Variants of a minibinder against a cytidyltransferase-like domain-containing protein

The target, a cytidyltransferase-like domain-containing protein: MVFGTFDLLHLGHLNFLMQAKELGDKLIVSVARDLNVFKVKGQRPINHEKLRLKNISLLPVVDKAVLGGLKDPWPHIIKVRPDIIALGYDQKIYVTKEKPKGAARELQLKLIEKGLKKTEVVRLKPFWPQVYKSRILRRELGSKP

The starting design, a helical minibinder of 63 residues: SEEEYERRKMMNMLEQIKEALEKIKEQGVSSEEFDLFAKQFKPDFNKEGQEKLDKIKKEVDAQ

Computed backbone of the complex, before any changes:
């Protein structure tokens, strides 16, 4: 299970989703609610939450997409009962008080409290566009691997 | 090789986009709706990927 706003979809989003899919058989995506994005970021997404849900659901790597909780973040997570929650390498977790470094551990403890004792929390690897540019440039100029 | 692995990852991502564009096209959306959906996929971080993405958009739109 993964979480995000997924507003304008780009290769960073696809990389994130494909890494998460490799961890299991079914990838379930929780799409952040418009009001909650506004509360955290001070700005509304470009696309409304139902459109963001529809768009993310069209990706073959996504087995199911759901809207996240509006007031209570836990019911839809408990209903899904994920084996794995995958987080972006520095993804903030707004249901925890910890900074990104400690938030994965705090989330795992909260999952146990909610009765999800077997759910594992995993941090994914970063995806950097500059790595692509350097390798492509070296190839085009005849640079060695 | 690491370069081949990263290029294969890019191609797999482009296949995800192609299949998503095909799905929305099959839903019978207007040409305007298709263009709005396709525009969500920002150009990638290299010239090859951008060219392939533009080709995919044209091919699916022509179906």
């Amino acid at each position: 299970m993964v979480f995000g706003t997924f507003d304008l979809l780009h290769l960073g989003h696809l990389n994130f989703l494909m890494q998460a899919k490799e961890l299991g058989d079914k990838l379930i995506v929780s799409v952040a609610r418009d009001l909650n994005v506004f509360k955290v970021k001070g700005q509304r997404p470009i696309n409304h939450e139902k459109l963001r849900l529809k768009n993310i659901s069209l990706l073959p790597v996504v087995d199911k997409a759901v809207l996240g909780g509006l007031k209570d973040p836990w019911p839809h997570i408990i209903k899904v009962r994920p084996d794995i929650i995958a987080l972006g390498y520095d993804q903030k977790i707004y249901v925890t008080k910890e900074k990104p470094k400690g938030a994965a551990r705090e989330l795992q403890l909260k999952l146990i409290e909610k009765g999800l004792k077997k759910t594992e929390v995993v941090r994914l690897k970063p995806f950097w566009p500059q790595v692509y540019k350097s390798r492509i440039l070296r190839r085009e100029l005849g640079s060695k691997p | 090789s690491e370069e081949e692995y990263e290029r294969r990852k890019m191609m797999n991502m482009l296949e995800q986009i192609k299949e998503a564009l095909e799905k929305i096209k099959e839903q019978g959306v207007s040409s305007e709706e298709f263009d709005l959906f396709a525009k969500q996929f920002k150009p990638d971080f290299n010239k090859e990927g951008q060219e392939k993405l533009d080709k995919i958009k044209k091919e699916v739109d022509a179906q």

The site was largely hydrophobic. The binder's first helix lay across target Leu11, Leu14, Asn15 and Met18 and continued over the stretch from Leu58 to Val61. Its second helix met target Leu58 and the loop carrying Leu8 and Leu9, while the target segment from Phe127 to Glu140 bordered the site.

All structures and binding outcomes described here were computed, not measured. Each mutant was made from, and compared with, the best design up to that point, called the working design.

1. The first mutant carried K9R/N12A/E19Q in helix 1, where Lys9 had grazed target Asn15, Asn12 had rested on target Met18, and Glu19 on target Pro60. It was predicted to bind more tightly and became the working design. Arg9 hydrogen-bonded to the side chain and backbone of target Asn15, lay against Met18 and formed a salt bridge with Glu22. Binder Ala12 scarcely reached the target, and Gln19 kept the proline contact. The three substitutions could not be credited separately.

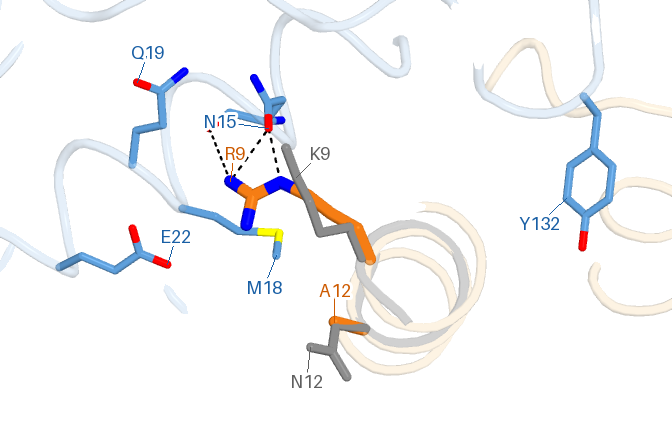
K9R and N12A near target Asn15, Met18 and Glu22, with old side chains in gray, new ones in orange and target residues in blue. Here and below, any dashes link polar atoms that lie close in one sampled model; the text counts only contacts that most of the models share.

2. N46P replaced an asparagine, in the loop after helix 2, that had only brushed target Tyr132. Predicted binding became much tighter, and the substitution was carried forward. Pro46 sat against the tyrosine, and binder Met13 gained a contact with target Trp128. Proline probably helped by offering the aromatic ring a nonpolar surface while stiffening the loop.

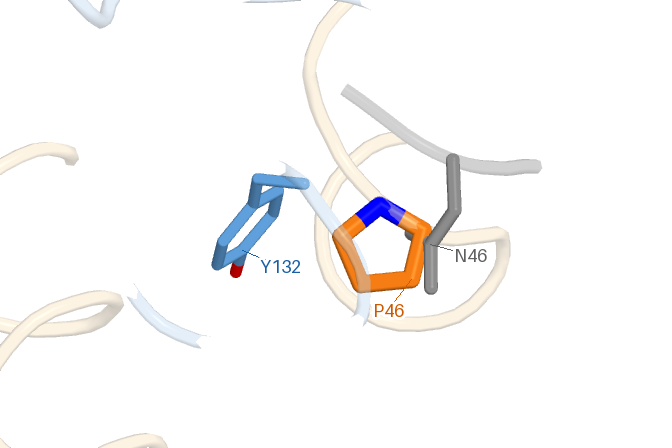
N46P beside target Tyr132.

3. R9L/M13Y/K23H altered three helix 1 residues: Arg9, with its polar links to target Asn15 and Glu22; Met13, nestled among target Leu11, Leu14, Asn15, Met18 and Trp128; and Lys23, on target Leu58. The mutant was predicted to bind far more weakly. Binder Leu9 could make none of the arginine's links, Tyr13 hydrogen-bonded to the backbone of target Leu9 and His10, and His23 stayed on target Leu58. The whole binder shifted, suggesting a disturbed fit that no single substitution could be blamed for.

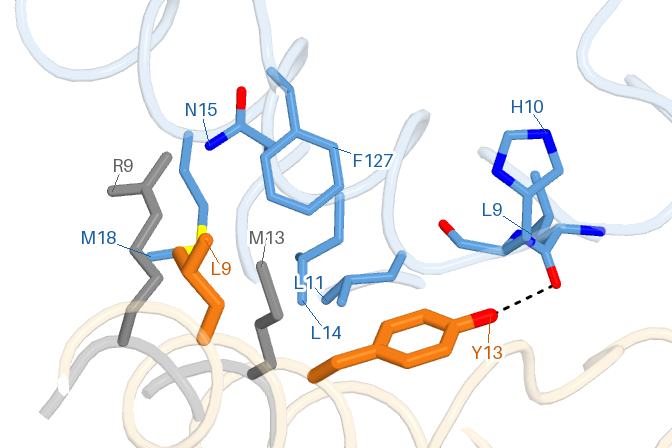
M13Y and R9L with target Leu9, His10, Leu11, Leu14 and Asn15.

4. M13I/K23R changed the same well-surrounded methionine and the lysine on target Leu58. Computed binding was much weaker. The binder could not be placed reliably, so its new contacts were unknown. A β-branched isoleucine may have fitted poorly where methionine had extended, although Arg23 could have contributed.

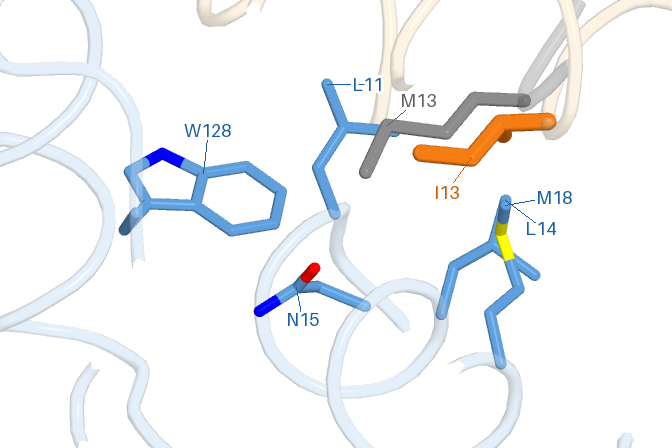
M13I laid onto the working design's pose, among target Leu11, Leu14, Asn15, Met18 and Trp128.

5. Q16F replaced a helix 1 glutamine that had touched target Leu14, Pro60 and Val61 and hydrogen-bonded to the Val61 backbone. This mutant was expected to bind far more weakly, and its position on the target was uncertain. Phenylalanine has no group to make that hydrogen bond, and its ring may also have been too bulky.

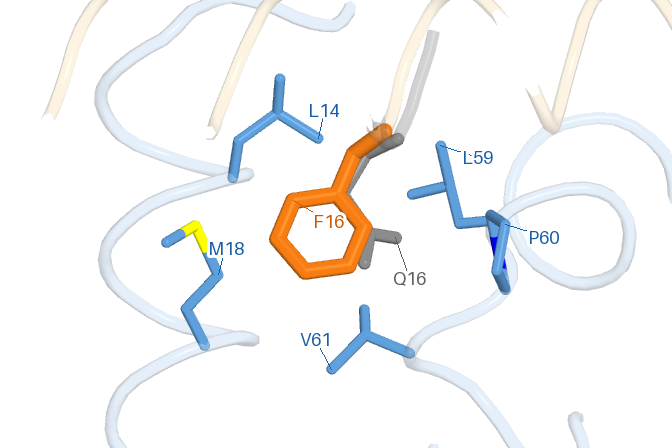
Q16F with target Leu14, Pro60 and Val61.

6. A20I/D44I involved both binding helices. Ala20 had lain against target Leu58, while Asp44 had touched target Leu11, hydrogen-bonded to its backbone and paired with Arg139. The prediction was for much weaker binding, with no dependable arrangement of the complex. Crowding at position 20 and loss of polar contacts at position 44 were both possible causes.

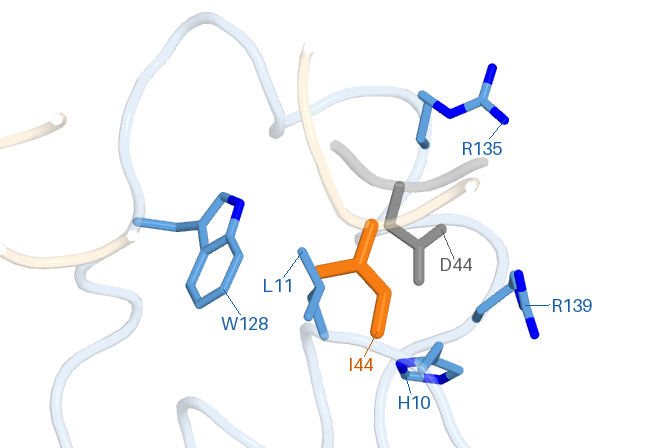
D44I laid onto the working design's pose, near target His10, Leu11 and Arg139.

7. F45N/P46Y changed the loop, where Phe45 had covered target Leu11 and Pro46 had met target Tyr132. Modelled binding weakened sharply. Both new residues touched target Tyr132, and Asn45 also reached Ile136, but target Leu11 lost its packing against binder positions 41 and 45. Uncovering that leucine, or removing the proline's restraint, could have accounted for the loss.

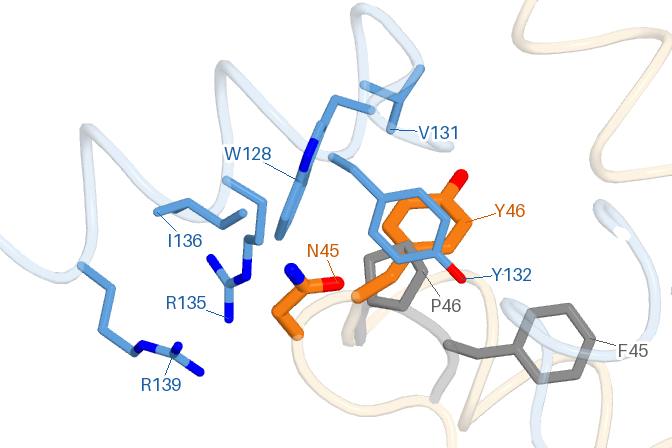
F45N and P46Y near target Tyr132 and Ile136, with the old binder laid onto the new pose.

8. M13F put an aromatic ring in place of the methionine facing target Leu11, Leu14, Asn15, Met18 and Trp128. Predicted binding was essentially unchanged, and the working design kept Met13. Phe13 retained the first four partners and reached target Phe127 and Tyr132 instead of Trp128, so the patch apparently had room for a flat ring.

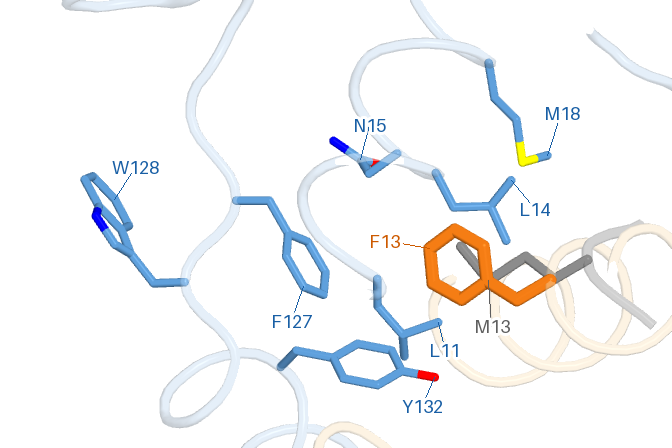
M13F among target Leu11, Leu14, Asn15, Met18, Phe127 and Tyr132.

9. M13L presented a leucine to the same patch in place of methionine. The mutant was predicted to bind much more weakly. Leu13 still touched target Leu11, Leu14 and Met18, but no longer Asn15 or Trp128. Hydrophobicity alone seemed insufficient: methionine and phenylalanine probably spanned a distance that the shorter, branched side chain could not.

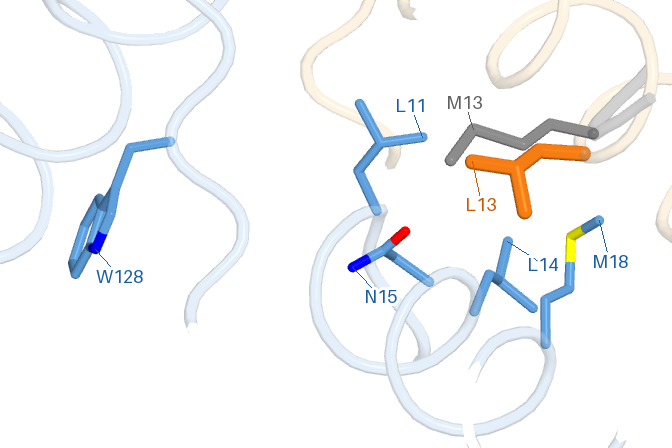
M13L among target Leu11, Leu14, Asn15, Met18 and Trp128.

10. R9K restored the starting lysine where arginine had engaged target Asn15, Met18 and Glu22. Computed affinity stayed about level, and Arg9 was retained. Lys9 only skimmed the asparagine, but the binder shifted and its Glu2 paired with target Arg135. Either the arginine's contacts were worth little or the new ones offset their loss.

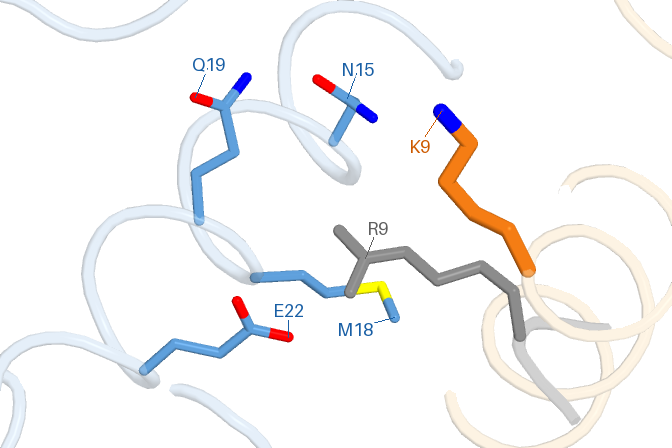
R9K near target Asn15, Met18 and Glu22.

11. E6I/Q16W/I17F made three changes in helix 1. Glu6 had hardly reached target Val131, Gln16 had bonded to the target Val61 backbone, and Ile17 had rested on target Leu14. Far weaker binding was predicted, and no reliable placement emerged. As with Q16F, an aromatic group had displaced the glutamine, which suggested a shared cause without excluding the other two substitutions.

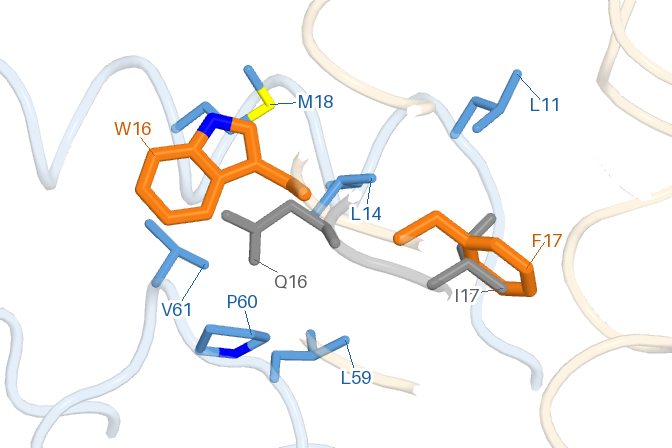
Q16W and I17F with target Leu11, Leu14, Pro60 and Val61.

12. I24M/Q40N replaced a helix 1 isoleucine on target Leu58 and a helix 2 glutamine hydrogen-bonded to the backbone of target Leu9. This mutant was predicted to bind more tightly and took over as the working design. Met24 kept the leucine contact, Asn40 only grazed the target loop, and binder Phe41 gained target Leu14. Better hydrophobic packing may have outweighed the lost hydrogen bond, although neither substitution was tested alone.

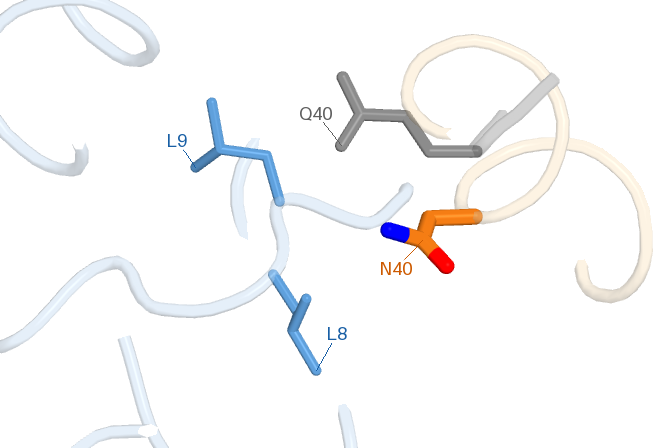
Q40N beside target Leu8 and Leu9.

13. R7M/Q19E/D44N changed binder Arg7, which had no lasting target contact, Gln19 on target Pro60, and Asp44, which now simply leaned on target Leu11. Predicted binding hardly moved, and the mutant was set aside. Met7 found no steady partner, while Glu19 and Asn44 kept the existing contacts, suggesting that charge mattered little there.

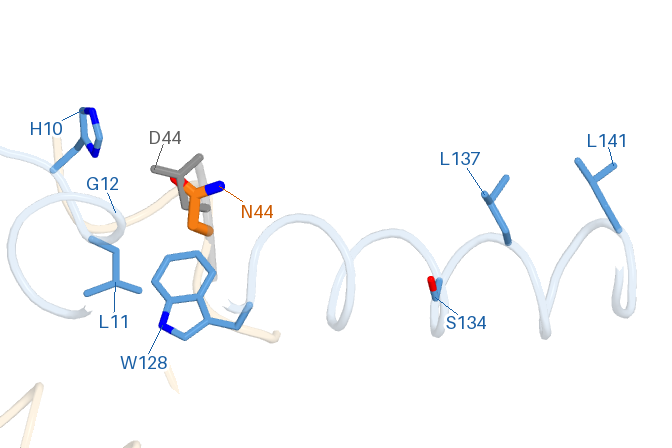
D44N near target His10, Leu11 and Gly12.

14. D44W placed a much larger residue where aspartate had touched target Leu11. The mutant was expected to bind about as well and was not adopted. Trp44 spread over target His10, Leu11, Gly12, Phe127 and Pro129, while binder Tyr5 and Glu6 lost their contacts with the last two. One set of contacts may merely have replaced another.

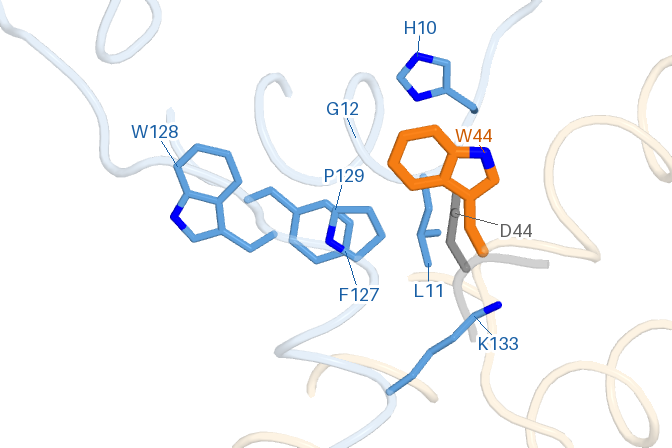
D44W with target His10, Leu11, Gly12, Phe127 and Pro129.

15. E6M/M13Y/F45L replaced Glu6, then on target Pro129, Met13 in its patch around target Leu14, and Phe45 on target Leu11. No appreciable change in binding was predicted, so the working design stood. Met6 met target Tyr132, Leu45 still covered target Leu11, and Tyr13 kept the methionine's partners while hydrogen-bonding to target Asn15. Tyrosine could therefore be accommodated, and the loss in mutant 3 probably depended on its context.

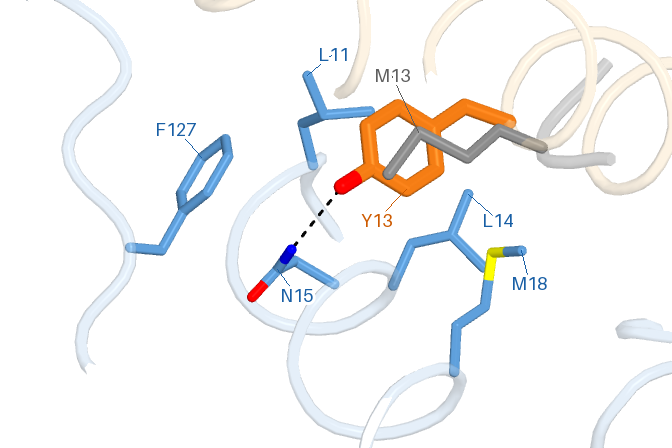
M13Y among target Leu11, Leu14, Asn15 and Met18.

16. R9N shortened the side chain that had bonded to target Asn15 and Glu22 and touched Phe127. Modelled affinity was much the same, and the arginine stayed. Asn9 made only glancing contact with target Asn15 and Met18 as the binder shifted. Together with R9K, this implied that the arginine's polar network was dispensable, perhaps because water competes well for such exposed groups.

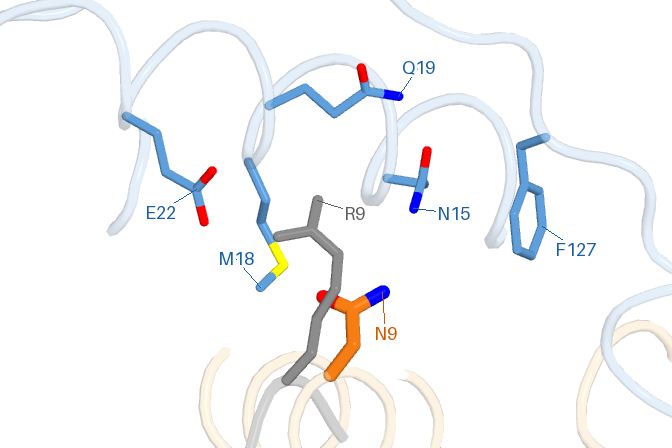
R9N near target Asn15, Met18, Glu22 and Phe127.

17. D44N, this time alone, removed the charge from the residue lying on target Leu11. It left predicted binding about where it was and was not kept. Asn44 held the same contact, consistent with a position that did not need a carboxylate in this design.

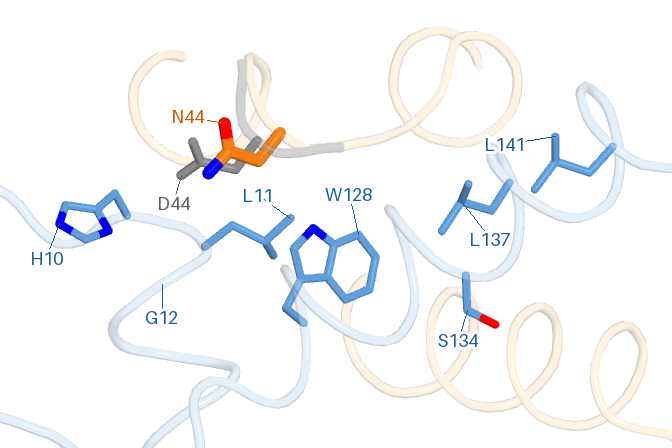
D44N with target His10, Leu11, Gly12 and Trp128.

18. S31K replaced a helix 2 serine that had no persistent contact with the target. Tighter binding was predicted, and the mutant became the working design. Lys31 had no steady partner either, but the binder shifted, bringing its Glu3 to target Arg139 and its Glu6 to target Arg135 and Ile136. Contacts at position 31 did not explain the gain, which was presumably indirect.

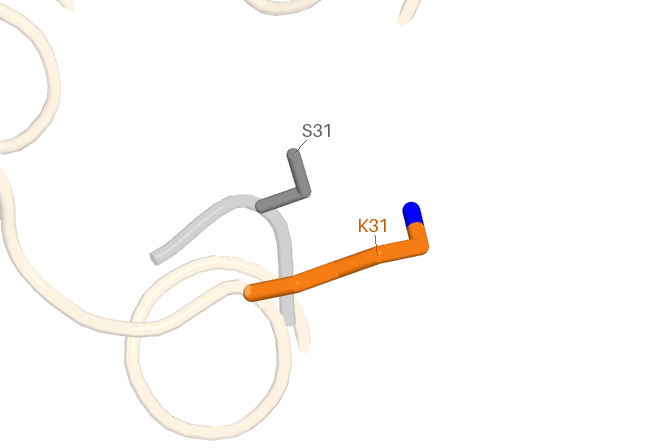
S31K, with no target residue close enough to be drawn.

19. F41Y/P46F changed Phe41 of helix 2, which had packed among target Leu9, His10, Leu11 and Leu14, and the loop proline, which had met target Tyr132, Lys133 and Ile136. The mutant was predicted to bind far more weakly. In the shifted complex Tyr41 had no stable contact, and Phe46 moved to target Leu11 and Trp128. The cost of burying a hydroxyl among leucines and a loosened loop were both plausible causes.

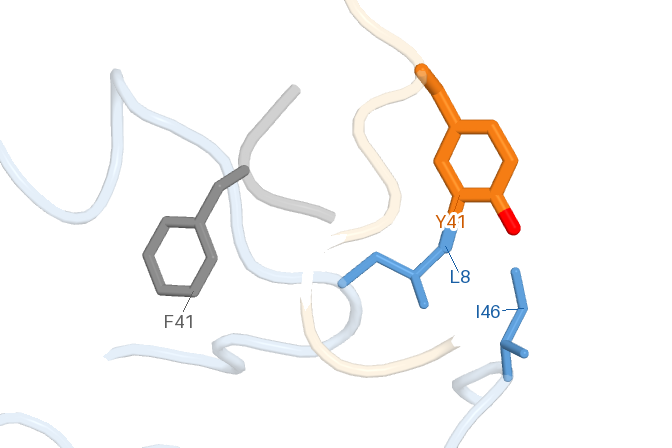
F41Y with target Leu8 and Ile46, the old binder laid onto the new pose.

The best design overall was mutant 18, which carried K9R/N12A/E19Q/I24M/S31K/Q40N/N46P. It was predicted to bind far more tightly than the starting design, and its interface was modelled with confidence.

Its sequence: SEEEYERRRMMAMLEQIKQALEKMKEQGVSKEEFDLFAKNFKPDFPKEGQEKLDKIKKEVDAQ

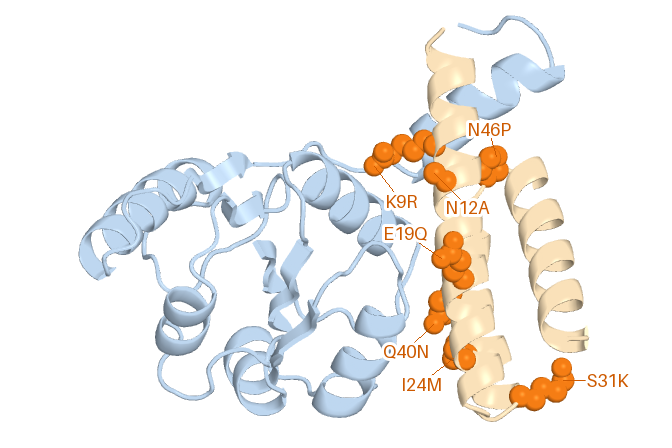
The final complex, with the target in pale blue, the binder in pale orange and side chains that differ from the start as orange spheres.

The predictions favored a binder that covered the target's exposed leucines with closely fitting nonpolar side chains. Binder position 13 needed reach across target Leu11, Leu14, Asn15 and Met18, which methionine, phenylalanine and, in one context, tyrosine supplied. Glutamine was favored at position 16, bonded to the target Val61 backbone, and proline at position 46, against target Tyr132. On the weaker evidence of combined substitutions, the predictions also favored Phe41 and a hydrophobic residue at position 45 over target Leu11, with a small Ala20 and a flexible Met24 beside target Leu58. Lys31 improved predicted binding without a steady contact of its own.

Binder positions 9 and 44 accepted quite different side chains, and extra contacts there brought no clear predicted gain. The substitutions to avoid were leucine at position 13 and phenylalanine at position 16, and probably also isoleucine at 13 or 20, tryptophan at 16, tyrosine at 41 and an aromatic residue in place of Pro46.